Engineer: The target is an archaeal polymerase beta nucleotidyltransferase domain-containing protein.

Target sequence: MERVKYKIISIDELERAITNISKNHDEILLCYLYGSYVSGNKTEFSDIDIGIFLDNAFKKHYLYQVELSLEIEKEFDNKIEIDLCILNEATPRFLYNVIKSGQNIYSKEKKIQYEYEIRILYYYLDIKPMLDMYDKITIMEALKN

Starting minibinder: SEEKRLLIRKIRRFGVKYVEAERNGTSPGVTPENRRQKVRNDIDALVKLGAFDEARQVLEALQ

Predicted complex (target, then binder):
Amino acid sequence: MERVKYKIISIDELERAITNISKNHDEILLCYLYGSYVSGNKTEFSDIDIGIFLDNAFKKHYLYQVELSLEIEKEFDNKIEIDLCILNEATPRFLYNVIKSGQNIYSKEKKIQYEYEIRILYYYLDIKPMLDMYDKITIMEALKN
Amino acid sequence: SEEKRLLIRKIRRFGVKYVEAERNGTSPGVTPENRRQKVRNDIDALVKLGAFDEARQVLEALQ
């Protein structure tokens, strides 16, 4: 099976595209890039992992994620593949990792970004002891055999 | 149309990706319950678009 080859784009090109699209999308508050495009392991077979934080008052329809992904891809003549996550629905561990290891590529306002990241940090820290206990139990079960 | 074909392809791609994440225990960032709901919504959308082969492909990934 032959793999699909994508155009390799720069982070700056992606930032410009997201900023341009956001002109018609007041609901988009923040966008983060993560995965291989940030870690430097991107190839022509890599999709582009993007997390988007929406205004909580916005009522998205169930195809919103798909349609926004396609809108972004259209900016690059459909030669890229966007893997889009709606961060409002994401788990605390995932959000912490996106903020820590990813890169913010769009902020409607910097204040929104700082308040969001602080909120994620505090929430993750509140539940971290429970997550660490769960991870420790899982690792111990894997090691018993 | 080209636009409809792209839409069907993308819906199928997300549906299969969420199913594989659940099977493999990898995280696309959402809870298992939300993943299952997204997959059900994707299958329903594919059926409404007449994309029965694509809907079956997502369903088969659930097996």

Analyst: Every structure and effect on binding here is a model's prediction, with nothing measured in an assay.

Engineer: The binder's Lys38, in helix 2, hydrogen-bonds to target Gln65 and forms a salt bridge with Glu89. What's the effect of glutamine in its place?

Analyst: Neutral, as predicted. Glutamine only grazes target Tyr62 and Gln65. Losing the salt bridge may be offset by removing a positive charge near target Lys60. The starting design remains the incumbent.

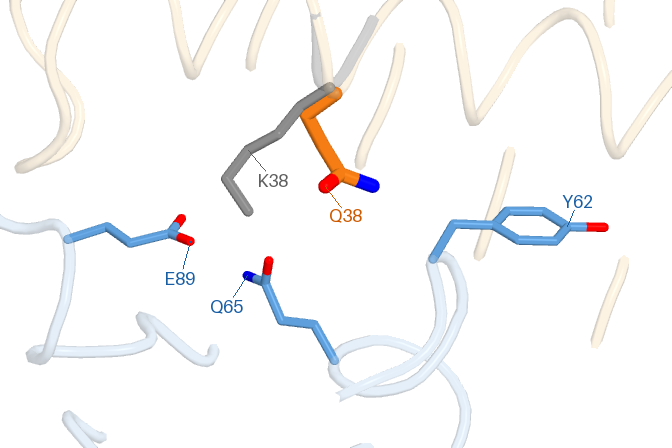
Glutamine in place of Lys38 near target Tyr62, Gln65 and Glu89, with the old side chain gray, the new orange and target residues blue. Each close-up shows one of several predicted models, with close polar atoms joined by dashes; some don't hold up in repeat predictions, and the text doesn't count them.

Engineer: In binder helix 1, Arg13 forms salt bridges with target Asp47 and Glu81, and Lys17 with target Asp47 and Asp83. What follows from threonine in place of Arg13 and arginine in place of Lys17?

Analyst: Predicted binding becomes weaker, and the mutant cannot be placed reliably. Threonine may be too short to cover that acidic patch, though this pair doesn't isolate it.

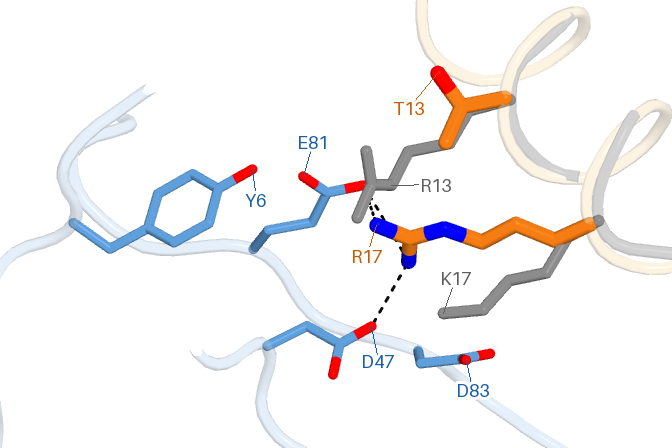
Threonine and arginine in place of Arg13 and Lys17, near target Asp47, Glu81 and Asp83.

Engineer: Binder Leu6 brushes target Leu70 and Asn78, while the binder's loop residue Pro28 brushes target Cys85 and Phe94. Would arginine in place of Leu6 and tyrosine in place of Pro28 make the binder better?

Analyst: Probably not; it looks unchanged. Arg6 pairs with target Glu73 and hydrogen-bonds to Asn78, while Tyr28 stays marginal. These polar contacts may only repay the cost of displacing water.

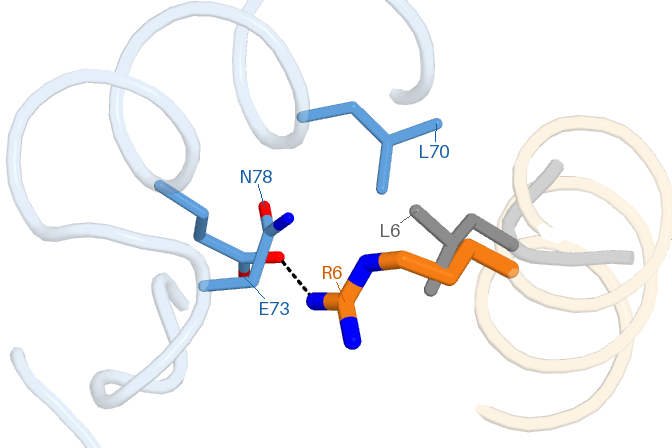
Arginine in place of Leu6, near target Leu70, Glu73 and Asn78.

Engineer: Binder Arg13 and Lys38 both pair with target acids. Does tyrosine in place of Arg13, with asparagine in place of Lys38, favour or disfavour binding?

Analyst: It is predicted to do neither. Tyr13 hydrogen-bonds to target Asp47 and lies against Glu81 and Asp83, while binder Asn38 makes no lasting contact. A flat ring can apparently stand in for arginine here.

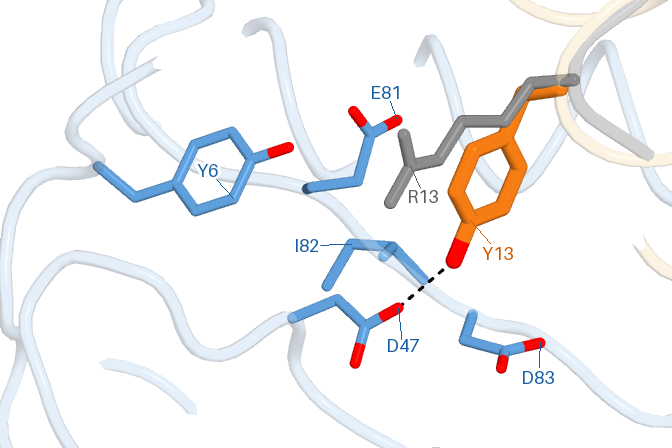
Tyrosine in place of Arg13, near target Asp47, Glu81 and Asp83.

Engineer: Binder Lys10 rests on target Val66 and Leu70, pairs with Glu73 and Glu81, and hydrogen-bonds to the Ile82 backbone. What's the effect of arginine there, plus leucine in place of the binder's lightly touching Pro28?

Analyst: Negative, in the prediction. No dependable arrangement emerges, so contacts can't explain it. Lysine's close fit makes its replacement the likelier cause.

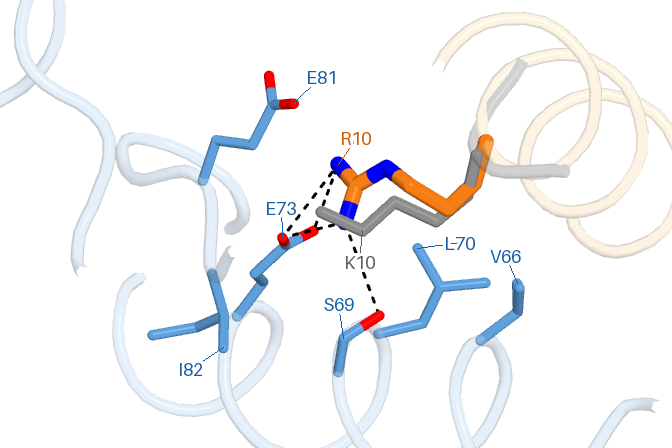
Arginine in place of Lys10, near target Glu73, Glu81 and Ile82.

Engineer: Binder Phe14 sits against target Gln65, Val66 and Ser69. What consequence does tyrosine in its place have?

Analyst: None; predicted binding is about the same. The ring keeps its contacts and adds hydrogen bonds to target Ser69 and the backbone of Ile82 and Leu84. Burying the hydroxyl may cost what those bonds return.

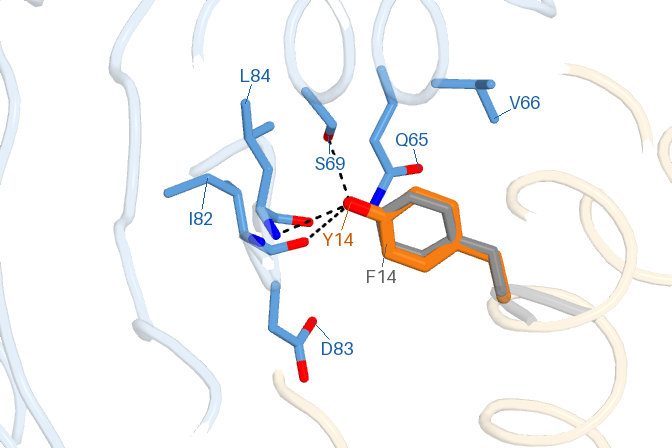
Tyrosine in place of Phe14, near target Ser69, Ile82 and Leu84.

Engineer: Binder Ala45, in helix 2, lies against target Tyr62. Would lysine in its place improve the binder?

Analyst: Probably not; it looks worse. The mutant's placement is uncertain, but a long, charged side chain plausibly fits poorly where a methyl group meets the ring.

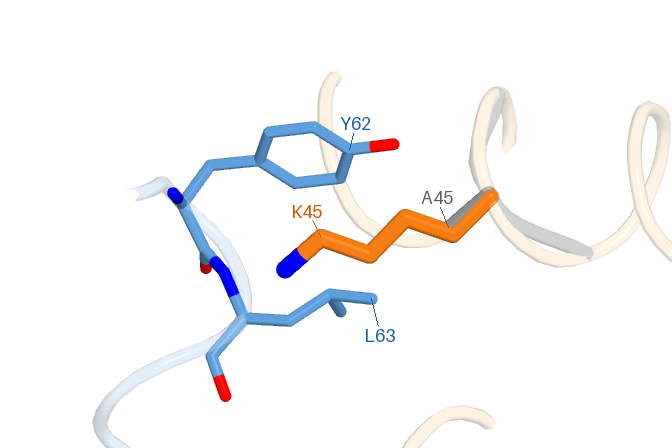
Lysine in place of Ala45, laid onto the earlier design's pose near target Tyr62 and Leu63.

Engineer: Binder Lys17 bridges target Asp47 and Asp83. Does arginine in its place, alone, favour or disfavour binding?

Analyst: Neither, by prediction. Arginine keeps the salt bridge to target Asp83 and loses the one to Asp47. That points to the binder's Thr13 as the trouble in the earlier pair.

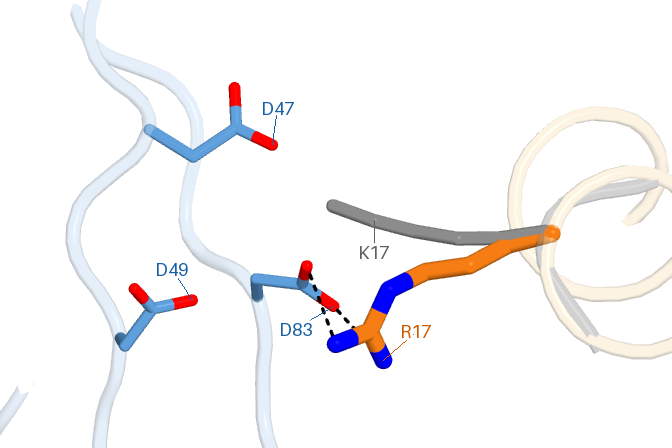
Arginine in place of Lys17, near target Asp47, Asp49 and Asp83.

Engineer: Binder Asp42, in helix 2, has no stable contact with the target. What's the effect of phenylalanine in its place?

Analyst: Positive, and the predicted gain is large. The ring settles onto target Leu63 and Val66, and binder Phe14 now reaches target Leu84. Covering that hydrophobic surface, and removing a charge beside it, probably explains the gain. This mutant becomes the incumbent.

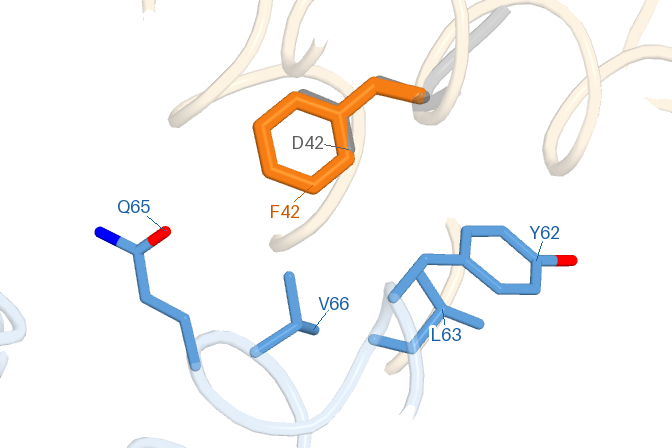
Phenylalanine in place of Asp42, near target Leu63 and Val66.

Engineer: The binder's loop residue Val30 touches target Glu89, and binder Asn41 touches target Tyr62. What follows from tyrosine in place of Val30 and isoleucine in place of Asn41?

Analyst: Computed binding is essentially unchanged. Tyr30 adds contact with target Cys85 and a hydrogen bond to the Ile86 backbone, and Ile41 stays on target Tyr62. Binder Phe14, Lys38 and Ala45 lose contacts, however, perhaps cancelling the gains.

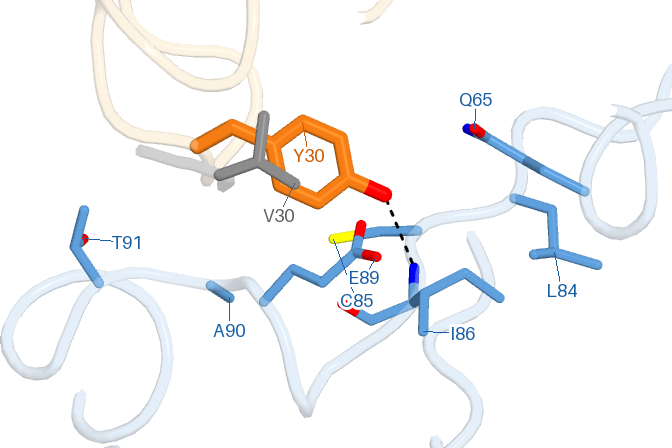
Tyrosine in place of Val30, near target Cys85, Ile86 and Glu89.

Engineer: Binder Phe14 meets target Gln65, Val66 and Leu84, and binder Pro28 skims target Cys85. Would proline in place of Phe14 and valine in place of Pro28 help?

Analyst: Probably not; it looks far worse, with no trustworthy bound structure. Proline removes the aromatic ring and likely distorts helix 1, though valine's share can't be separated.

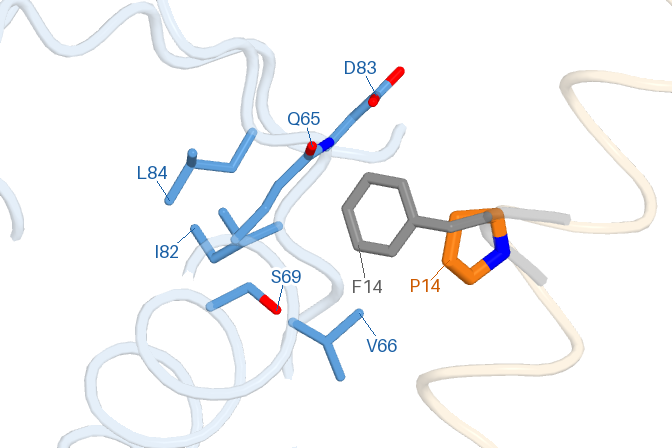
Proline in place of Phe14, near target Gln65, Val66 and Leu84.

Engineer: Binder Asn34, in helix 2, hardly reaches target Glu89. Does leucine in its place favour or disfavour binding?

Analyst: It favours binding in the model. Leucine rests against target Glu89, probably using the nonpolar stretch of that side chain. The new incumbent carries Leu34 and Phe42.

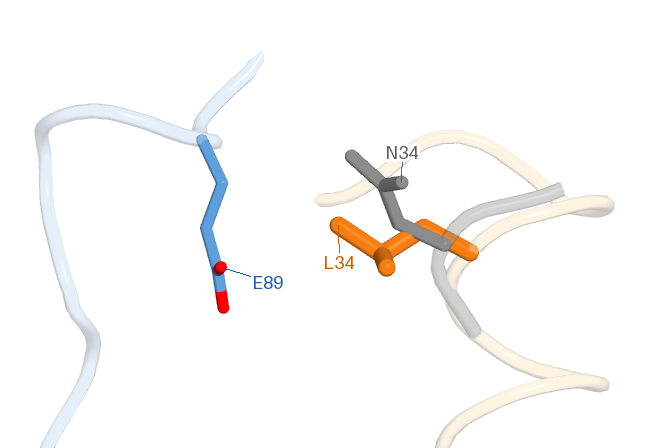
Leucine in place of Asn34, near target Glu89.

Engineer: Binder Phe14 now contacts target Gln65, Val66, Ser69 and Leu84. What's the effect of alanine in its place?

Analyst: Negative, as modelled. Alanine only grazes target Val66, presumably leaving a gap where the ring sits in the incumbent.

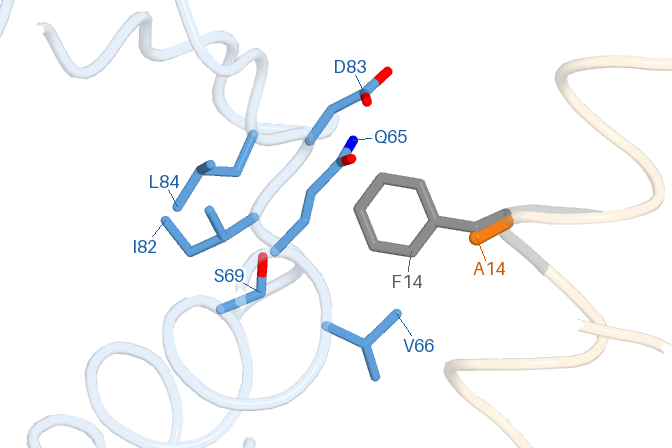
Alanine in place of Phe14, near target Val66, Ser69 and Leu84.

Engineer: Binder Arg13 pairs with target Asp47 and Glu81, while binder Val19 has no consistent target partner. What consequence do tryptophan in place of Arg13 and alanine in place of Val19 have?

Analyst: Predicted binding becomes stronger. Trp13 spreads over target Asp47, Glu81 and Asp83, and binder Arg9 gains a salt bridge to target Glu73. Ala19 stays out of contact, so the broad ring is the likelier contributor, though it isn't isolated. Both substitutions join the incumbent.

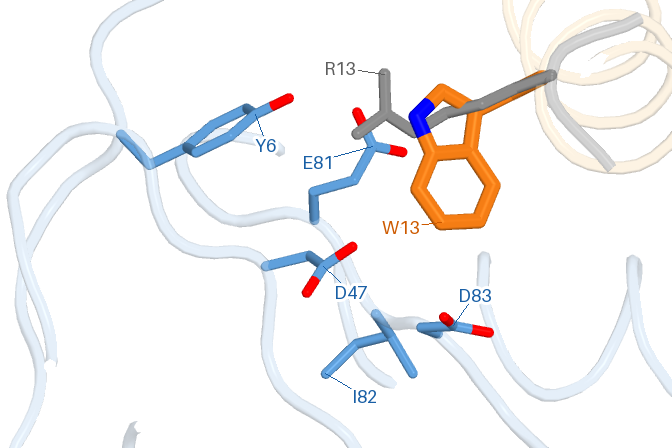
Tryptophan in place of Arg13, near target Asp47, Glu81 and Asp83.

Engineer: Binder Ile11, in helix 1, nestles against target Leu63 and Val66. Would tryptophan in its place make the binder better?

Analyst: Probably not; it looks far worse. Tryptophan touches the same residues, but binder Ala45 loses target Tyr62. The bulk may crowd a patch already shared with binder Phe42.

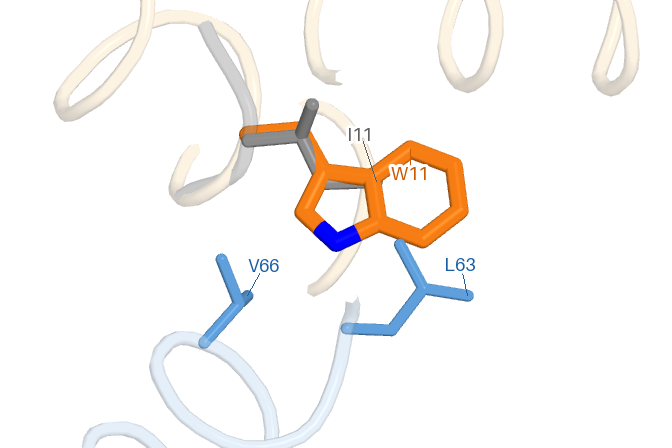
Tryptophan in place of Ile11, near target Leu63 and Val66.

Engineer: Binder Phe14 lies among target Gln65, Val66, Ser69, Asp83 and Leu84. Does histidine in its place favour or disfavour binding?

Analyst: It is expected to disfavour binding. Histidine retains only target Gln65 and Val66, suggesting that a smaller, more polar ring fills the site poorly.

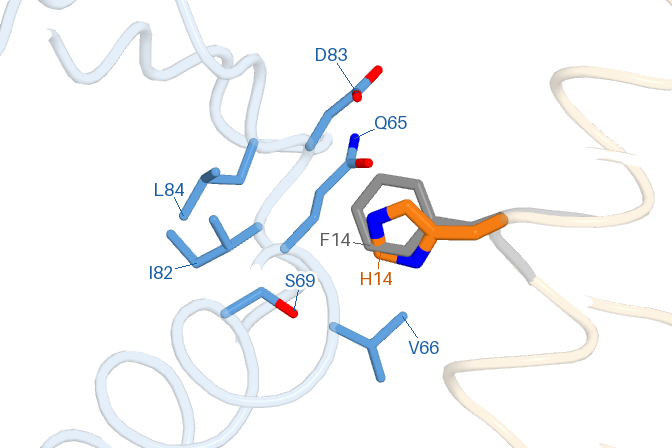
Histidine in place of Phe14, near target Gln65, Val66 and Leu84.

Engineer: Binder Leu6 skims target Leu70 and Asn78, and binder Trp13 covers the acidic patch. What's the effect of valine in place of Leu6 and methionine in place of Trp13?

Analyst: Strongly negative, by prediction. Valine rests on target Leu70, but methionine keeps only target Glu81. Losing the flat surface probably matters, although valine may contribute.

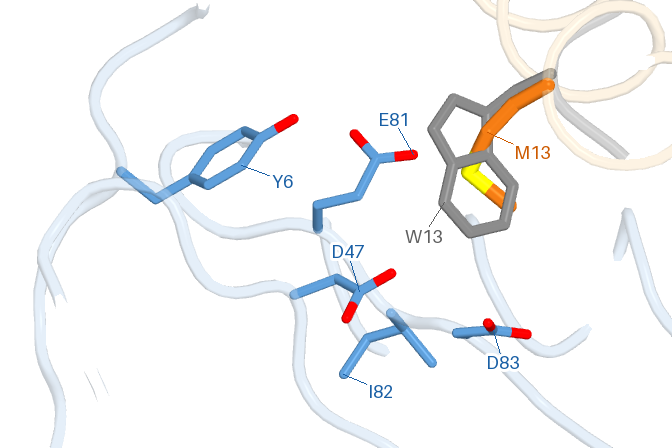
Methionine in place of Trp13, near target Asp47, Glu81 and Asp83.

Engineer: Binder Lys10 still spans target Val66, Leu70, Glu73, Glu81 and Ile82. What follows from arginine in its place, alone?

Analyst: Modelled binding becomes weaker. Arginine keeps the salt bridges and backbone hydrogen bond but leaves target Val66. Binder Arg9, Trp13 and Phe14 lose contacts with target Glu73, Asp47 and Leu84 respectively, although Trp13 gains a hydrogen bond to target Glu81. The larger charged group seems to unsettle its neighbours.

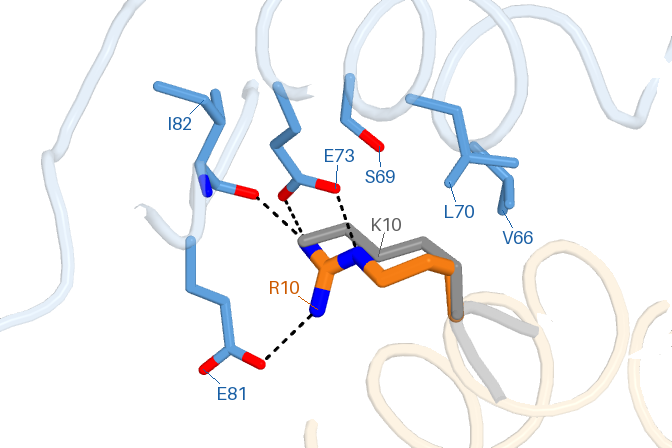
Arginine in place of Lys10, near target Val66, Glu73 and Glu81.

Engineer: Which design ranks best overall?

Analyst: The incumbent with Trp13, Ala19, Leu34 and Phe42, predicted to be far better than the start, with a confidently modelled interface.

Final sequence: SEEKRLLIRKIRWFGVKYAEAERNGTSPGVTPELRRQKVRNFIDALVKLGAFDEARQVLEALQ

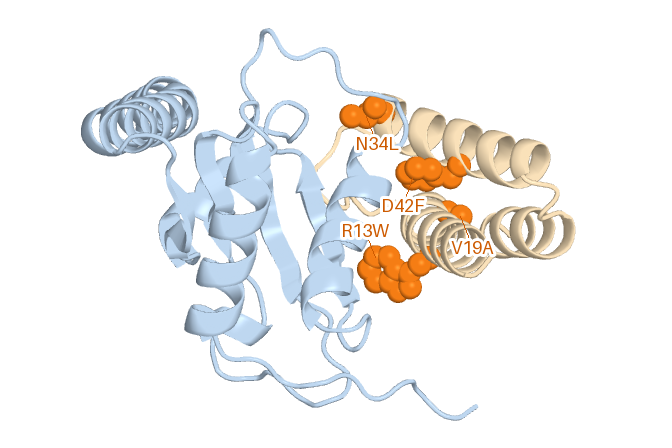
The whole final complex, with the target pale blue, the binder pale orange and side chains that differ from the start as orange spheres.

Engineer: What does this target want from a binder?

Analyst: The predictions favour hydrophobic cover for target Leu63 and Val66, supplied by binder Ile11 and Phe42, and leucine at binder position 34 against target Glu89. Along binder helix 1, they favour lysine at 10, phenylalanine or tyrosine at 14, and lysine or arginine at 17. Position 13 appears to suit a broad, flat side chain, with tryptophan in the best design despite the acidic surface opposite.

They argue against tryptophan at binder position 11, arginine at 10, lysine at 45, and alanine or histidine at 14. Proline at 14 and threonine or methionine at 13 also look unfavourable, though each appears only in a paired mutant. Extra polar contacts from positions 6, 14 and 30 bring no predicted gain; the clearest gains come from nonpolar side chains that fit where the binder previously made little contact.